# Reading a Nanobody Interface, One Edit at a Time

One proline in a strand of the target meets every variable loop of the binder. That is unusual for a single small residue, and it makes a good landmark. The target is a DUF4365 domain-containing protein from Clostridium, and the sequence shown may be one domain of it. The binder is a nanobody, which holds its target with three variable loops, CDR1, CDR2 and CDR3. All the structures and binding outcomes here are computed predictions, not laboratory measurements.

Target sequence: MATKVEDNINNNITEEHIKEGISTAYVKAIANHAGFNIEHSEYDYGFDGTFSGIKIRKYGTKKRIVSDGCKLDFQLKASINIEIDKDIVKYNLEAKNYNDLVDIDICTPRILIVYKIPKNKEEWIKVTSSGTIFNDCAWWCYLSGCEETENKERILIKIPKNQIFNQESLKELMGKVKRGELV

Starting nanobody: QVQLVESGGGLVQAGGSLRLSCAASGATDSVFGMTWFRQAPGKEREFVAAVDTLNGGTTYLPSVKGRFTISRDNAKNTVYLQMSSLKPEDTAVYYCGGGRTLPAPSLSDIDYWGQGTQVTVSS

Co-folded model of the target and the binder:
């Protein structure tokens, strides 16, 4: 059993910050595994970060890794309050964040990523000698073109359950950005 | 599975209007995006308009924005494309597409296609 001295060292970080940190780590791992650069927003201007595409250019016998100019902005929400109802994922998003995401007067497409965190903190990350599990799952959606809400607080967002955010879906999304199919 | 049936096409003079319908039947619980594409002779199918059946968002091809309106009647599982201020370049076969993902205006996201309905705009 831990002593009382240990309580004084780690009391400053909140569960909200822990959940945010876990979901951010998941998204960064997925981006890197999918082969994309990820940039963290320094200021809160309505999105949390950006996925950036890369390509290989050849100069004679040399190769360089350069930006392909394709970018996808994202807003990330971690919550214990994500409901799965049959084939639909339901999440109550803050109205101001929703209104930022429906905006079509933008240059870079944006998605919402929601990360479902188990209610039991002991389940959030499981580490064994054979693997690491981030519970539970993340989903993505594209809300541009929806009408703004007049709700003061929150609006219910519905996401197809098959729109899991992982390395395969990110590759598909970035492919659509490159082809001009998201904007 | 899912069947999509388009209707409402026809011949119309430039400046006129038409309303296309796409009725969905079958296992429609898993169809979350409904999209109109069109194909003129000798050209590839091109995106026209899409609606997100869960959240209500709409997206339009820039050249039709302001002239075409996509809408949905949830009770009838029917999506409409109201076409106004029609131009000869709008002449095409119009196809309704349905997908199991929220609307992305990409042919690869369409799981179900209708048979198409001809729209001809004369000058």
């Amino acid at each position: 059993m831990a002593t009382k001295v240990e309580d004084n060292i780690n009391n400053n970080i909140t569960e909200e910050h822990i959940k945010e940190g876990i979901s951010t780590a998941y998204v960064k791992a997925i981006a890197n595994h999918a082969g994309f650069n990820i940039e963290h927003s320094e200021y809160d201007y309505g999105f949390d970060g950006t996925f950036s595409g890369i390509k290989i250019r050849k100069y004679g016998t040399k190769k360089r890794i350069v930006s392909d100019g394709c970018k996808l902005d994202f807003q990330l929400k971690a919550s214990i309050n994500i409901e799965i109802d049959k084939d639909i994922v339901k999440y109550n998003l803050e109205a101001k964040n929703y209104n930022d995401l429906v905006d079509i007067d933008i240059c870079t497409p944006r998605i919402l990523i929601v990360y479902k965190i188990p209610k039991n903190k002991e389940e959030w990350i499981k580490v064994t000698s054979s693997g690491t599990i981030f519970n539970d799952c993340a989903w993505w959606c594209y809300l541009s073109g929806c009408e703004e809400t007049e709700n003061k607080e929150r609006i219910l967002i519905k996401i197809p359950k098959n729109q899991i955010f992982n390395q395969e879906s990110l590759k598909e999304l970035m492919g659509k950005v490159k082809r001009g199919e998201l904007v | 599975q899912v069947q999509l049936v388009e209707s409402g096409g026809g011949l119309v003079q430039a400046g006129g209007s038409l309303r296309l319908s796409c009725a969905a039947s079958g296992a429609t619980d898993s169809v979350f995006g409904m999209t109109w594409f069109r194909q003129a002779p000798g050209k590839e199918r091109e995106f026209v308009a899409a609606v997100d059946t869960l959240n209500g968002g709409t997206t339009y091809l820039p050249s039709v924005k302001g002239r075409f309106t996509i809408s949905r009647d949830n009770a009838k599982n029917t999506v409409y494309l109201q076409m106004s201020s029609l131009k000869p370049e709008d002449t095409a076969v119009y196809y309704c597409g349905g997908g199991r993902t929220l609307p992305a205006p990409s042919l690869s996201d369409i799981d179900y296609w209708g048979q198409g309905t001809q729209v001809t705009v004369s000058s």

Residues are numbered sequentially along each chain as shown, so the nanobody numbers follow no antibody scheme. The landmark is the target's Pro160, touched by the binder's Phe32 (CDR1), Leu54 (CDR2) and Leu102 (CDR3). Around it lie polar and charged target residues, including Asp87, Lys176 and Glu181. Each design below is compared with the best design so far, which at first is the starting nanobody.

## Around Pro160 and the Nearby Loops

Compare the G56D and P105Y variant with the starting nanobody: which is predicted to bind the target more tightly? In the binder, Gly56 (CDR2) only brushes the target's Cys146, while Pro105 (CDR3) rests against Glu181.

Neither; the model rates them about equal, so the start remains the best design so far. Tyr105 leaves Glu181 for Tyr142, and its side chain hydrogen-bonds to the backbone of Ser144. Asp56 finds no lasting contact. Elsewhere, Phe32 leaves Ile88 while Leu54 reaches it, so gains and losses may roughly cancel.

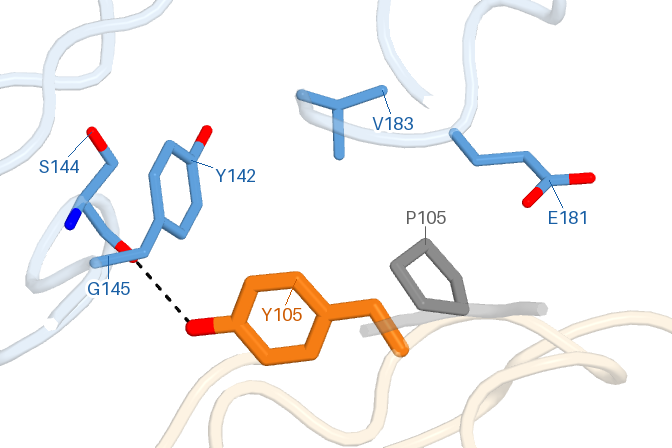
Close-up of P105Y, with the old side chain in gray, the new one in orange, and target residues including Tyr142, Ser144 and Glu181 in blue. These views use one predicted model apiece and draw its polar contacts as dashes; a bond that most other predictions lack is treated as absent in the text.

In the computational model, do L54Q and L102F together tighten or loosen the complex? Leu54 lies on the target's Lys158 and Pro160. Leu102 also covers Pro160, and its backbone hydrogen-bonds to Gln163.

They loosen it, by a large predicted margin, and neither edit is kept. The model no longer settles on a reliable placement for the binder, so there are no new contacts to interpret. Putting polar glutamine where leucine met a greasy surface is a plausible cost, but the two edits can't be separated.

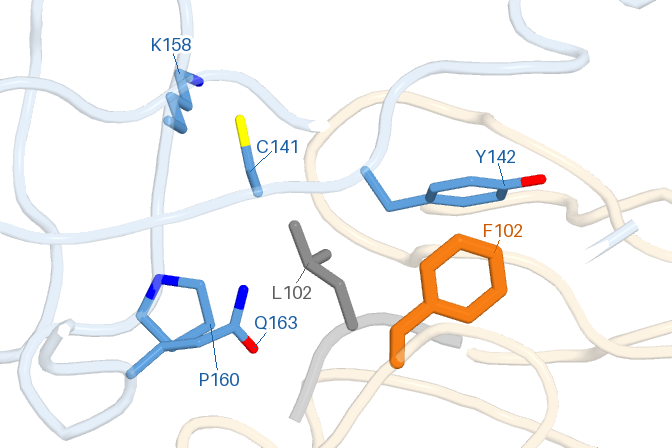
Close-up of L102F near the target's Pro160, Gln163 and Tyr142.

Would a variant with N55W and T59L be preferred over the best design so far? Asn55 (CDR2) sits against the target's Leu143, and its side chain hydrogen-bonds to the backbone of Lys158. Thr59 just grazes Ser144.

No; the best design so far is predicted to bind far better. Trp55 keeps the bond to Lys158 and spreads over Ile155, Leu156 and Ile157, but gives up Leu143. Leu59 now meets Tyr142, and Arg100's backbone loses its bond to Asn162. The large tryptophan may disturb its surroundings, a reminder that more local contact need not mean a better complex.

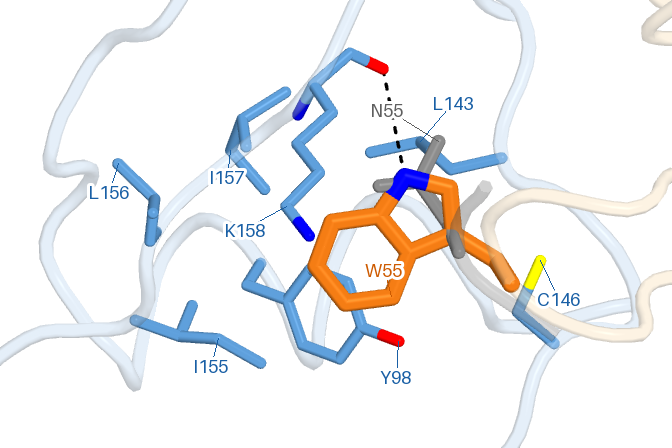
Close-up of N55W beside the target's Leu143, Ile155, Leu156 and Lys158.

## The Asp87 Edge and the Lys158 Strand

Can you tell whether S30A with D52V improves or worsens binding? Ser30 (CDR1) hydrogen-bonds to the target's Asp87, and Asp52 (CDR2) lightly touches Cys146.

The model expects it to worsen binding greatly, so both residues stay as they were. No dependable arrangement emerges for this variant. Alanine cannot make the side-chain hydrogen bond that serine offered Asp87, which may contribute, though D52V came along and its share is unknown.

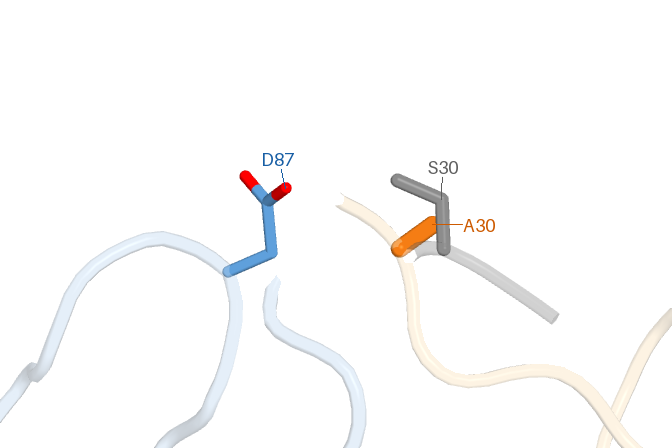
Close-up of S30A near the target's Asp87, with the variant laid onto the earlier design's pose.

Compare the N55Y and S106T variant with the best design so far: which should bind more tightly? Asn55 holds Leu143 and the Lys158 backbone, as before. Ser106 (CDR3) rests on the target's Glu181 and hydrogen-bonds to it.

The best design so far does, and the predicted gap is large. Tyr55 keeps both of Asn55's contacts and adds Cys146. Thr106 still lies on Glu181 but without the hydrogen bond, a loss that could matter. This pair alone cannot show which edit is responsible.

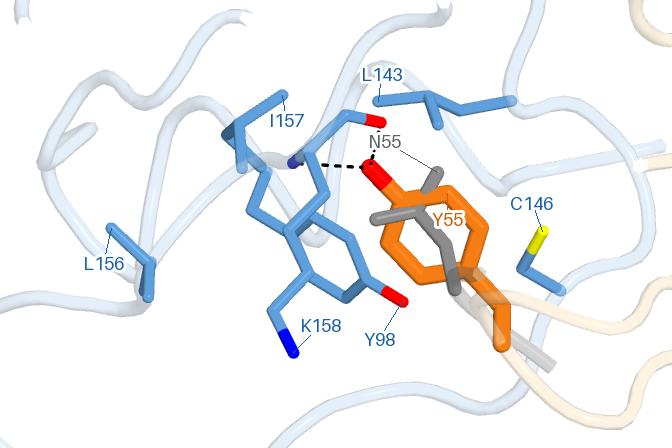
Close-up of N55Y beside the target's Leu143, Cys146 and Lys158.

Does N55Y by itself tighten or loosen the modelled complex? This time Ser106 is untouched, and the only residue replaced is the asparagine that meets Leu143 and the Lys158 backbone.

It loosens the complex, again by a large predicted margin, so Asn55 stays. N55Y is therefore costly here even without S106T. Tyr55 makes the same contacts as in the previous design, while neighboring Leu54 comes off Pro160. The tyrosine's bulk may be what disturbs that neighbor.

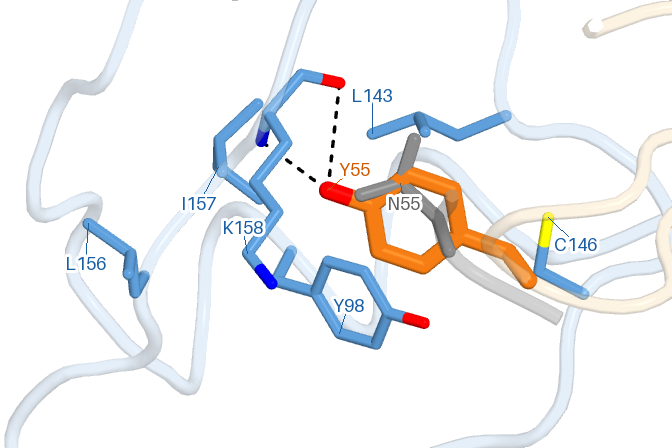
Close-up of N55Y, the single edit, with the target's Leu143, Cys146 and Lys158.

## Across Ile88, Tyr142 and Asn162

Would F32N with R100Q be preferred over the best design so far? Phe32 (CDR1) covers the target's Ile88 and Pro160. The backbone of Arg100 (CDR3) hydrogen-bonds to Asn162.

No; the variant is predicted to bind worse, and neither edit is carried forward. Asn32 reaches only Pro160, although Leu54 picks up Ile88. Gln100 meets Asn162 with a side-chain hydrogen bond instead. Trading a greasy aromatic for a polar side chain on this patch is a likely cost, but the pair remains unseparated.

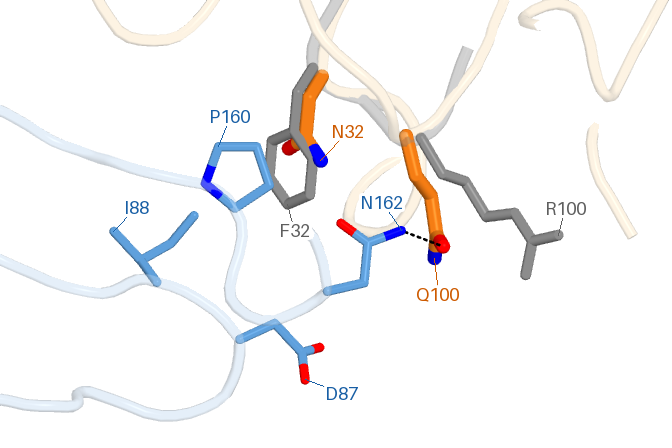
Close-up of F32N and R100Q near the target's Asp87, Ile88, Pro160 and Asn162.

Can you tell whether G56Q with A104S improves or worsens binding? Gly56 skims Cys146, and Ala104 (CDR3) has no steady contact with the target.

It improves binding, the model predicts, so Gln56 and Ser104 both join the best design so far. Ser104 now rests on the target's Tyr142, and Ser106 gains contact with Lys176. Gln56 touches Cys146 no more firmly than glycine did. The new contacts lie in CDR3, but without a single-edit variant the credit stays shared.

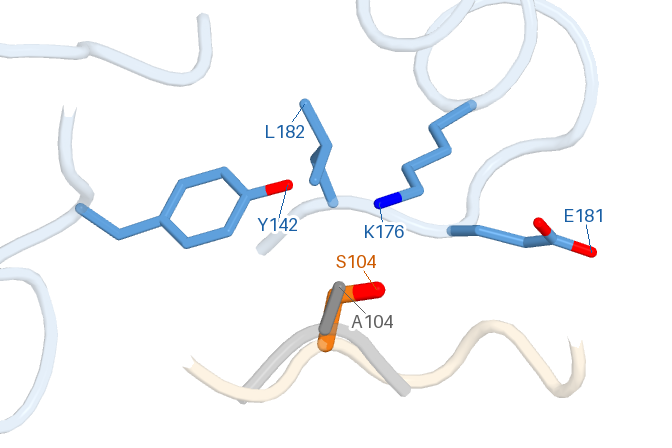
Close-up of A104S with the target's Tyr142, Lys176 and Glu181.

Compare the R100E and T101S variant with the best design so far: which is predicted to bind more tightly? Arg100 offers its backbone to Asn162, and Thr101 sits against Gln163.

The best design so far does, by a wide predicted margin. Yet Glu100 keeps the backbone hydrogen bond and Ser101 still meets Gln163. These contacts don't explain so large a drop, and it is fairer to say so than to invent a cause.

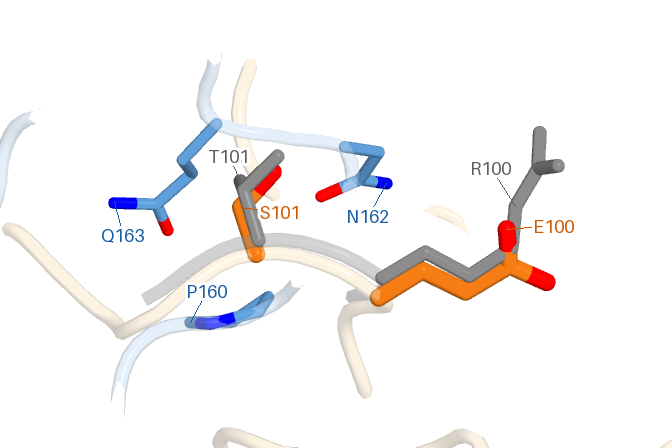
Close-up of R100E and T101S near the target's Pro160, Asn162 and Gln163.

## The Lys176 Helix and the Glu181 Loop

Do T59Q and D109Y tighten or loosen the modelled complex? Thr59 lightly touches Ser144 and Val183, while Asp109 (CDR3) forms a salt bridge with the target's Lys176.

They loosen it severely, according to the prediction, and are dropped. Gln59 settles on Gly145. Tyr109 lies against Trp140 and Lys176, but it has no negative charge to pair with the lysine. Losing that attraction is a reasonable suspect. Other contacts vanish too, including the backbone pairing of Thr58 with Gly145.

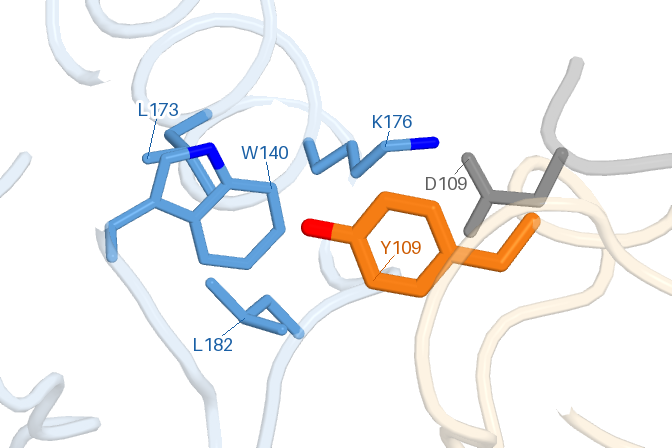
Close-up of D109Y with the target's Trp140 and Lys176.

Would P105R alone be preferred over the best design so far? Pro105 rests against Glu181, a negatively charged target residue.

Yes; it is predicted to bind better, and Arg105 is carried forward. Its side chain lies along Glu181 and Val183 and hydrogen-bonds to the backbone of Val183, while its own backbone pairs with that of Glu181. The backbones of Pro103 and Ser104 also bond to Tyr142. A positive charge beside Glu181 probably helps, and as the only edit, P105R earns the predicted gain.

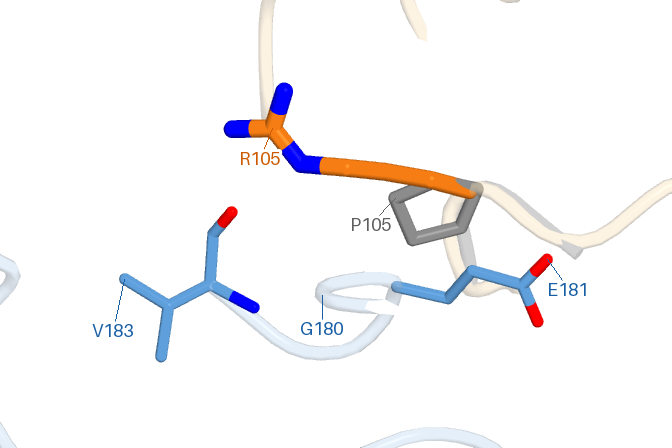
Close-up of P105R with the target's Gly180, Glu181 and Val183.

Can you tell whether T58Y with S106R improves or worsens binding? Thr58 (CDR2) pairs backbone to backbone with Gly145. Ser106 touches Lys176 and Glu181 and hydrogen-bonds to the latter.

It worsens binding markedly in the model, so both edits are set aside. The whole binder shifts on the target. Tyr58 merely skims Gly145, and Arg106 bonds to the backbone of Gly180 while still touching Glu181. Two small side chains have become large ones, which may force the move, but their effects are entangled.

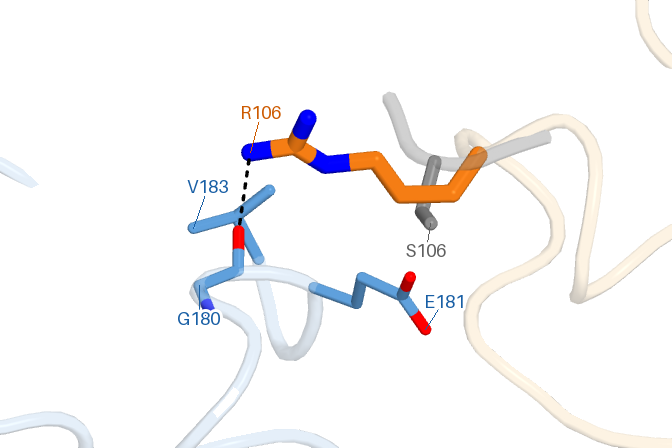
Close-up of S106R near the target's Gly180, Glu181 and Val183, with the old binder laid onto the new pose.

## CDR2 over Leu143 to Cys146

Compare N55Y, now made alongside Gln56, Ser104 and Arg105, with the best design so far: which is expected to bind more tightly? Asn55 still meets Leu143 and the Lys158 backbone.

The best design so far does, so asparagine stays. The predicted loss is plain, not large as it was in the starting nanobody. Tyr55 again adds Cys146 to the old contacts, and Phe32 gains Asp87. Against that, Leu54 leaves Ile159, and the backbone bonds from Thr58 to Gly145 and Arg100 to Asn162 disappear. The contacts alone don't show which change matters most.

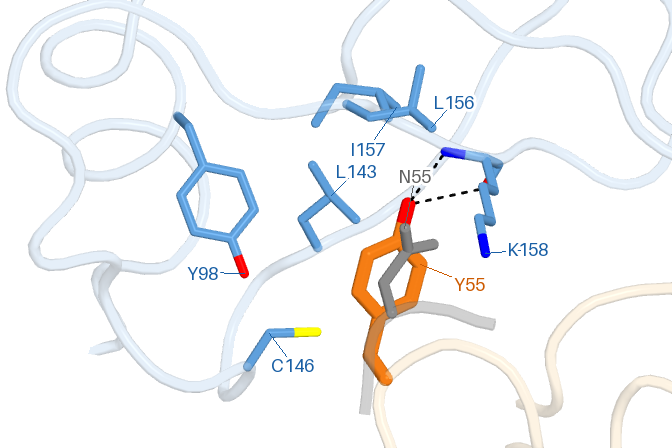
Close-up of N55Y in the updated design, with the target's Leu143, Cys146 and Lys158.

Do G57K and S108W together tighten or loosen the modelled complex? Gly57 (CDR2) only grazes Gly145 and Cys146, and Ser108 (CDR3) only grazes Lys176.

They loosen it, with a large predicted loss, and neither is kept. Lys57 looks well placed: its side chain hydrogen-bonds to the backbones of Ser144 and Val183 and lies over Gly145 and Cys146. Trp108 finds no steady partner on the target. A bulky aromatic with nowhere to rest could be the burden, though this pair can't prove it.

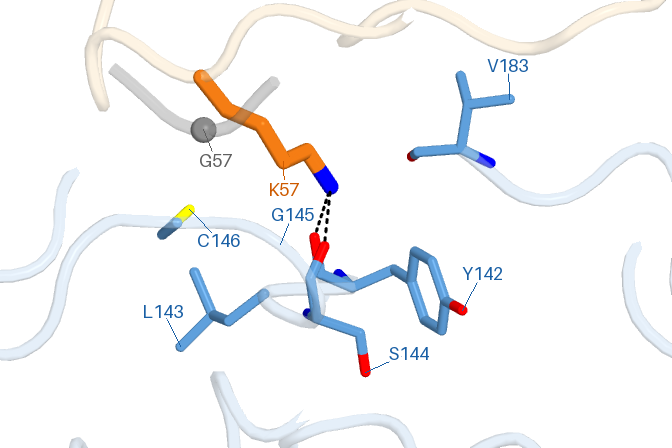
Close-up of G57K with the target's Ser144, Gly145, Cys146 and Val183.

Would N55Y with G57K be preferred over the best design so far? The residues replaced are Asn55, on Leu143 and the Lys158 backbone, and Gly57, with its faint touch on Gly145 and Cys146.

Yes; this variant is predicted to bind better, and Tyr55 and Lys57 are both carried forward. Tyr55 holds Leu143, Cys146 and the Lys158 backbone, while Lys57 bonds to the backbones of Ser144 and Val183. N55Y alone was worse in this same background, so adding Lys57 turns the prediction around, probably through those polar bonds. The contacts lost with N55Y alone are lost here too, so they don't decide the matter by themselves.

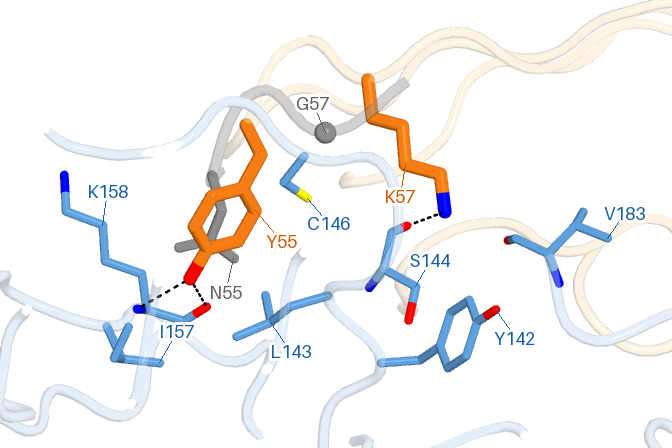
Close-up of N55Y and G57K with the target's Leu143, Ser144, Cys146, Lys158 and Val183.

## CDR3 between Asn162 and Glu181

Can you tell whether R100Y with S106R improves or worsens binding? Arg100 now makes only slight contact with Pro160 and Asn162. Ser106 touches Lys176 and Glu181, with a hydrogen bond to Glu181.

It worsens binding by a large margin in the model, and both edits are left out. Tyr100 rests on Asn162. Arg106 forms a salt bridge with Glu181 but also comes near the target's Arg179, another positive charge. That repulsion may offset the attraction, and Arg105 loses its backbone pairing with Glu181.

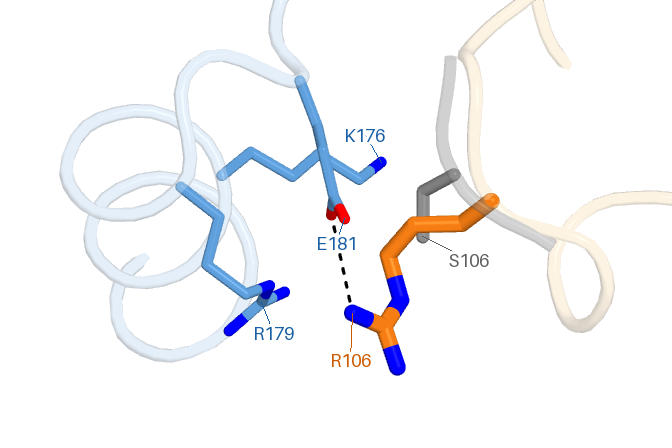
Close-up of S106R with the target's Lys176, Arg179 and Glu181.

Compare the T101Y and S106L variant with the best design so far: which is predicted to bind the target more tightly? Thr101 sits on Asn162 and Gln163, and Ser106 is again the residue bonded to Glu181.

The best design so far does, by a large predicted margin. Tyr101 keeps both of threonine's neighbors. Leu106 still touches Lys176 and Glu181 but cannot hydrogen-bond through its side chain, a likely weakness beside two charged residues. Arg105 also comes away from Glu181. How much T101Y contributes is unresolved.

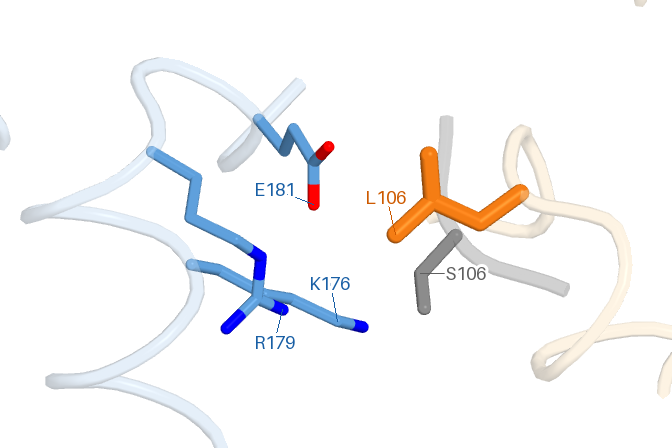
Close-up of S106L with the target's Lys176, Arg179 and Glu181.

## The Best Design Overall

The overall best is the variant carrying N55Y, G56Q, G57K, A104S and P105R. It is predicted to bind far better than the starting nanobody, and the model is confident about its interface.

Final nanobody: QVQLVESGGGLVQAGGSLRLSCAASGATDSVFGMTWFRQAPGKEREFVAAVDTLYQKTTYLPSVKGRFTISRDNAKNTVYLQMSSLKPEDTAVYYCGGGRTLPSRSLSDIDYWGQGTQVTVSS

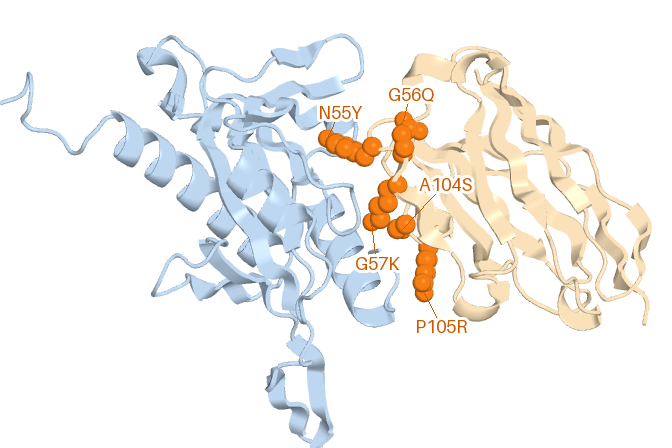
The whole final complex, with the target in pale blue, the binder in pale orange, and the side chains that differ from the start as orange spheres.

## What This Target Wants from a Binder

The predictions favor a greasy center. Phe32, Leu54 and Leu102 all meet Pro160 in the final design, and every variant that changed one of them is predicted to be worse. Those edits came in pairs, so the case for each residue is suggestive.

Around that center, they favor polar and charged partners matched to the target. Asp109 suits Lys176. Position 105 gives the clearest lesson: arginine beside Glu181 helps on its own, while tyrosine, tested with G56D, makes no real difference. At position 106, a small serine that bonds to Glu181 looks best. Threonine, arginine and leucine all appear in much weaker designs, though always with a second edit. Ser30, facing Asp87, also seems worth keeping.

In CDR2, context matters. Tyr55 is unfavorable alone but acceptable beside Lys57, whose side chain reaches the backbones of Ser144 and Val183. Trp55 is a poor prospect in the one pairing tried. Gln56 and Ser104 arrived together in a better design, so their separate worth is unknown.

The predictions advise caution at Thr58, Thr59, Arg100 and Thr101, where every variant tried is worse, though never tested alone. Above all, they warn against bulk without a partner, like charges brought together, and judging an edit only by the contacts it adds.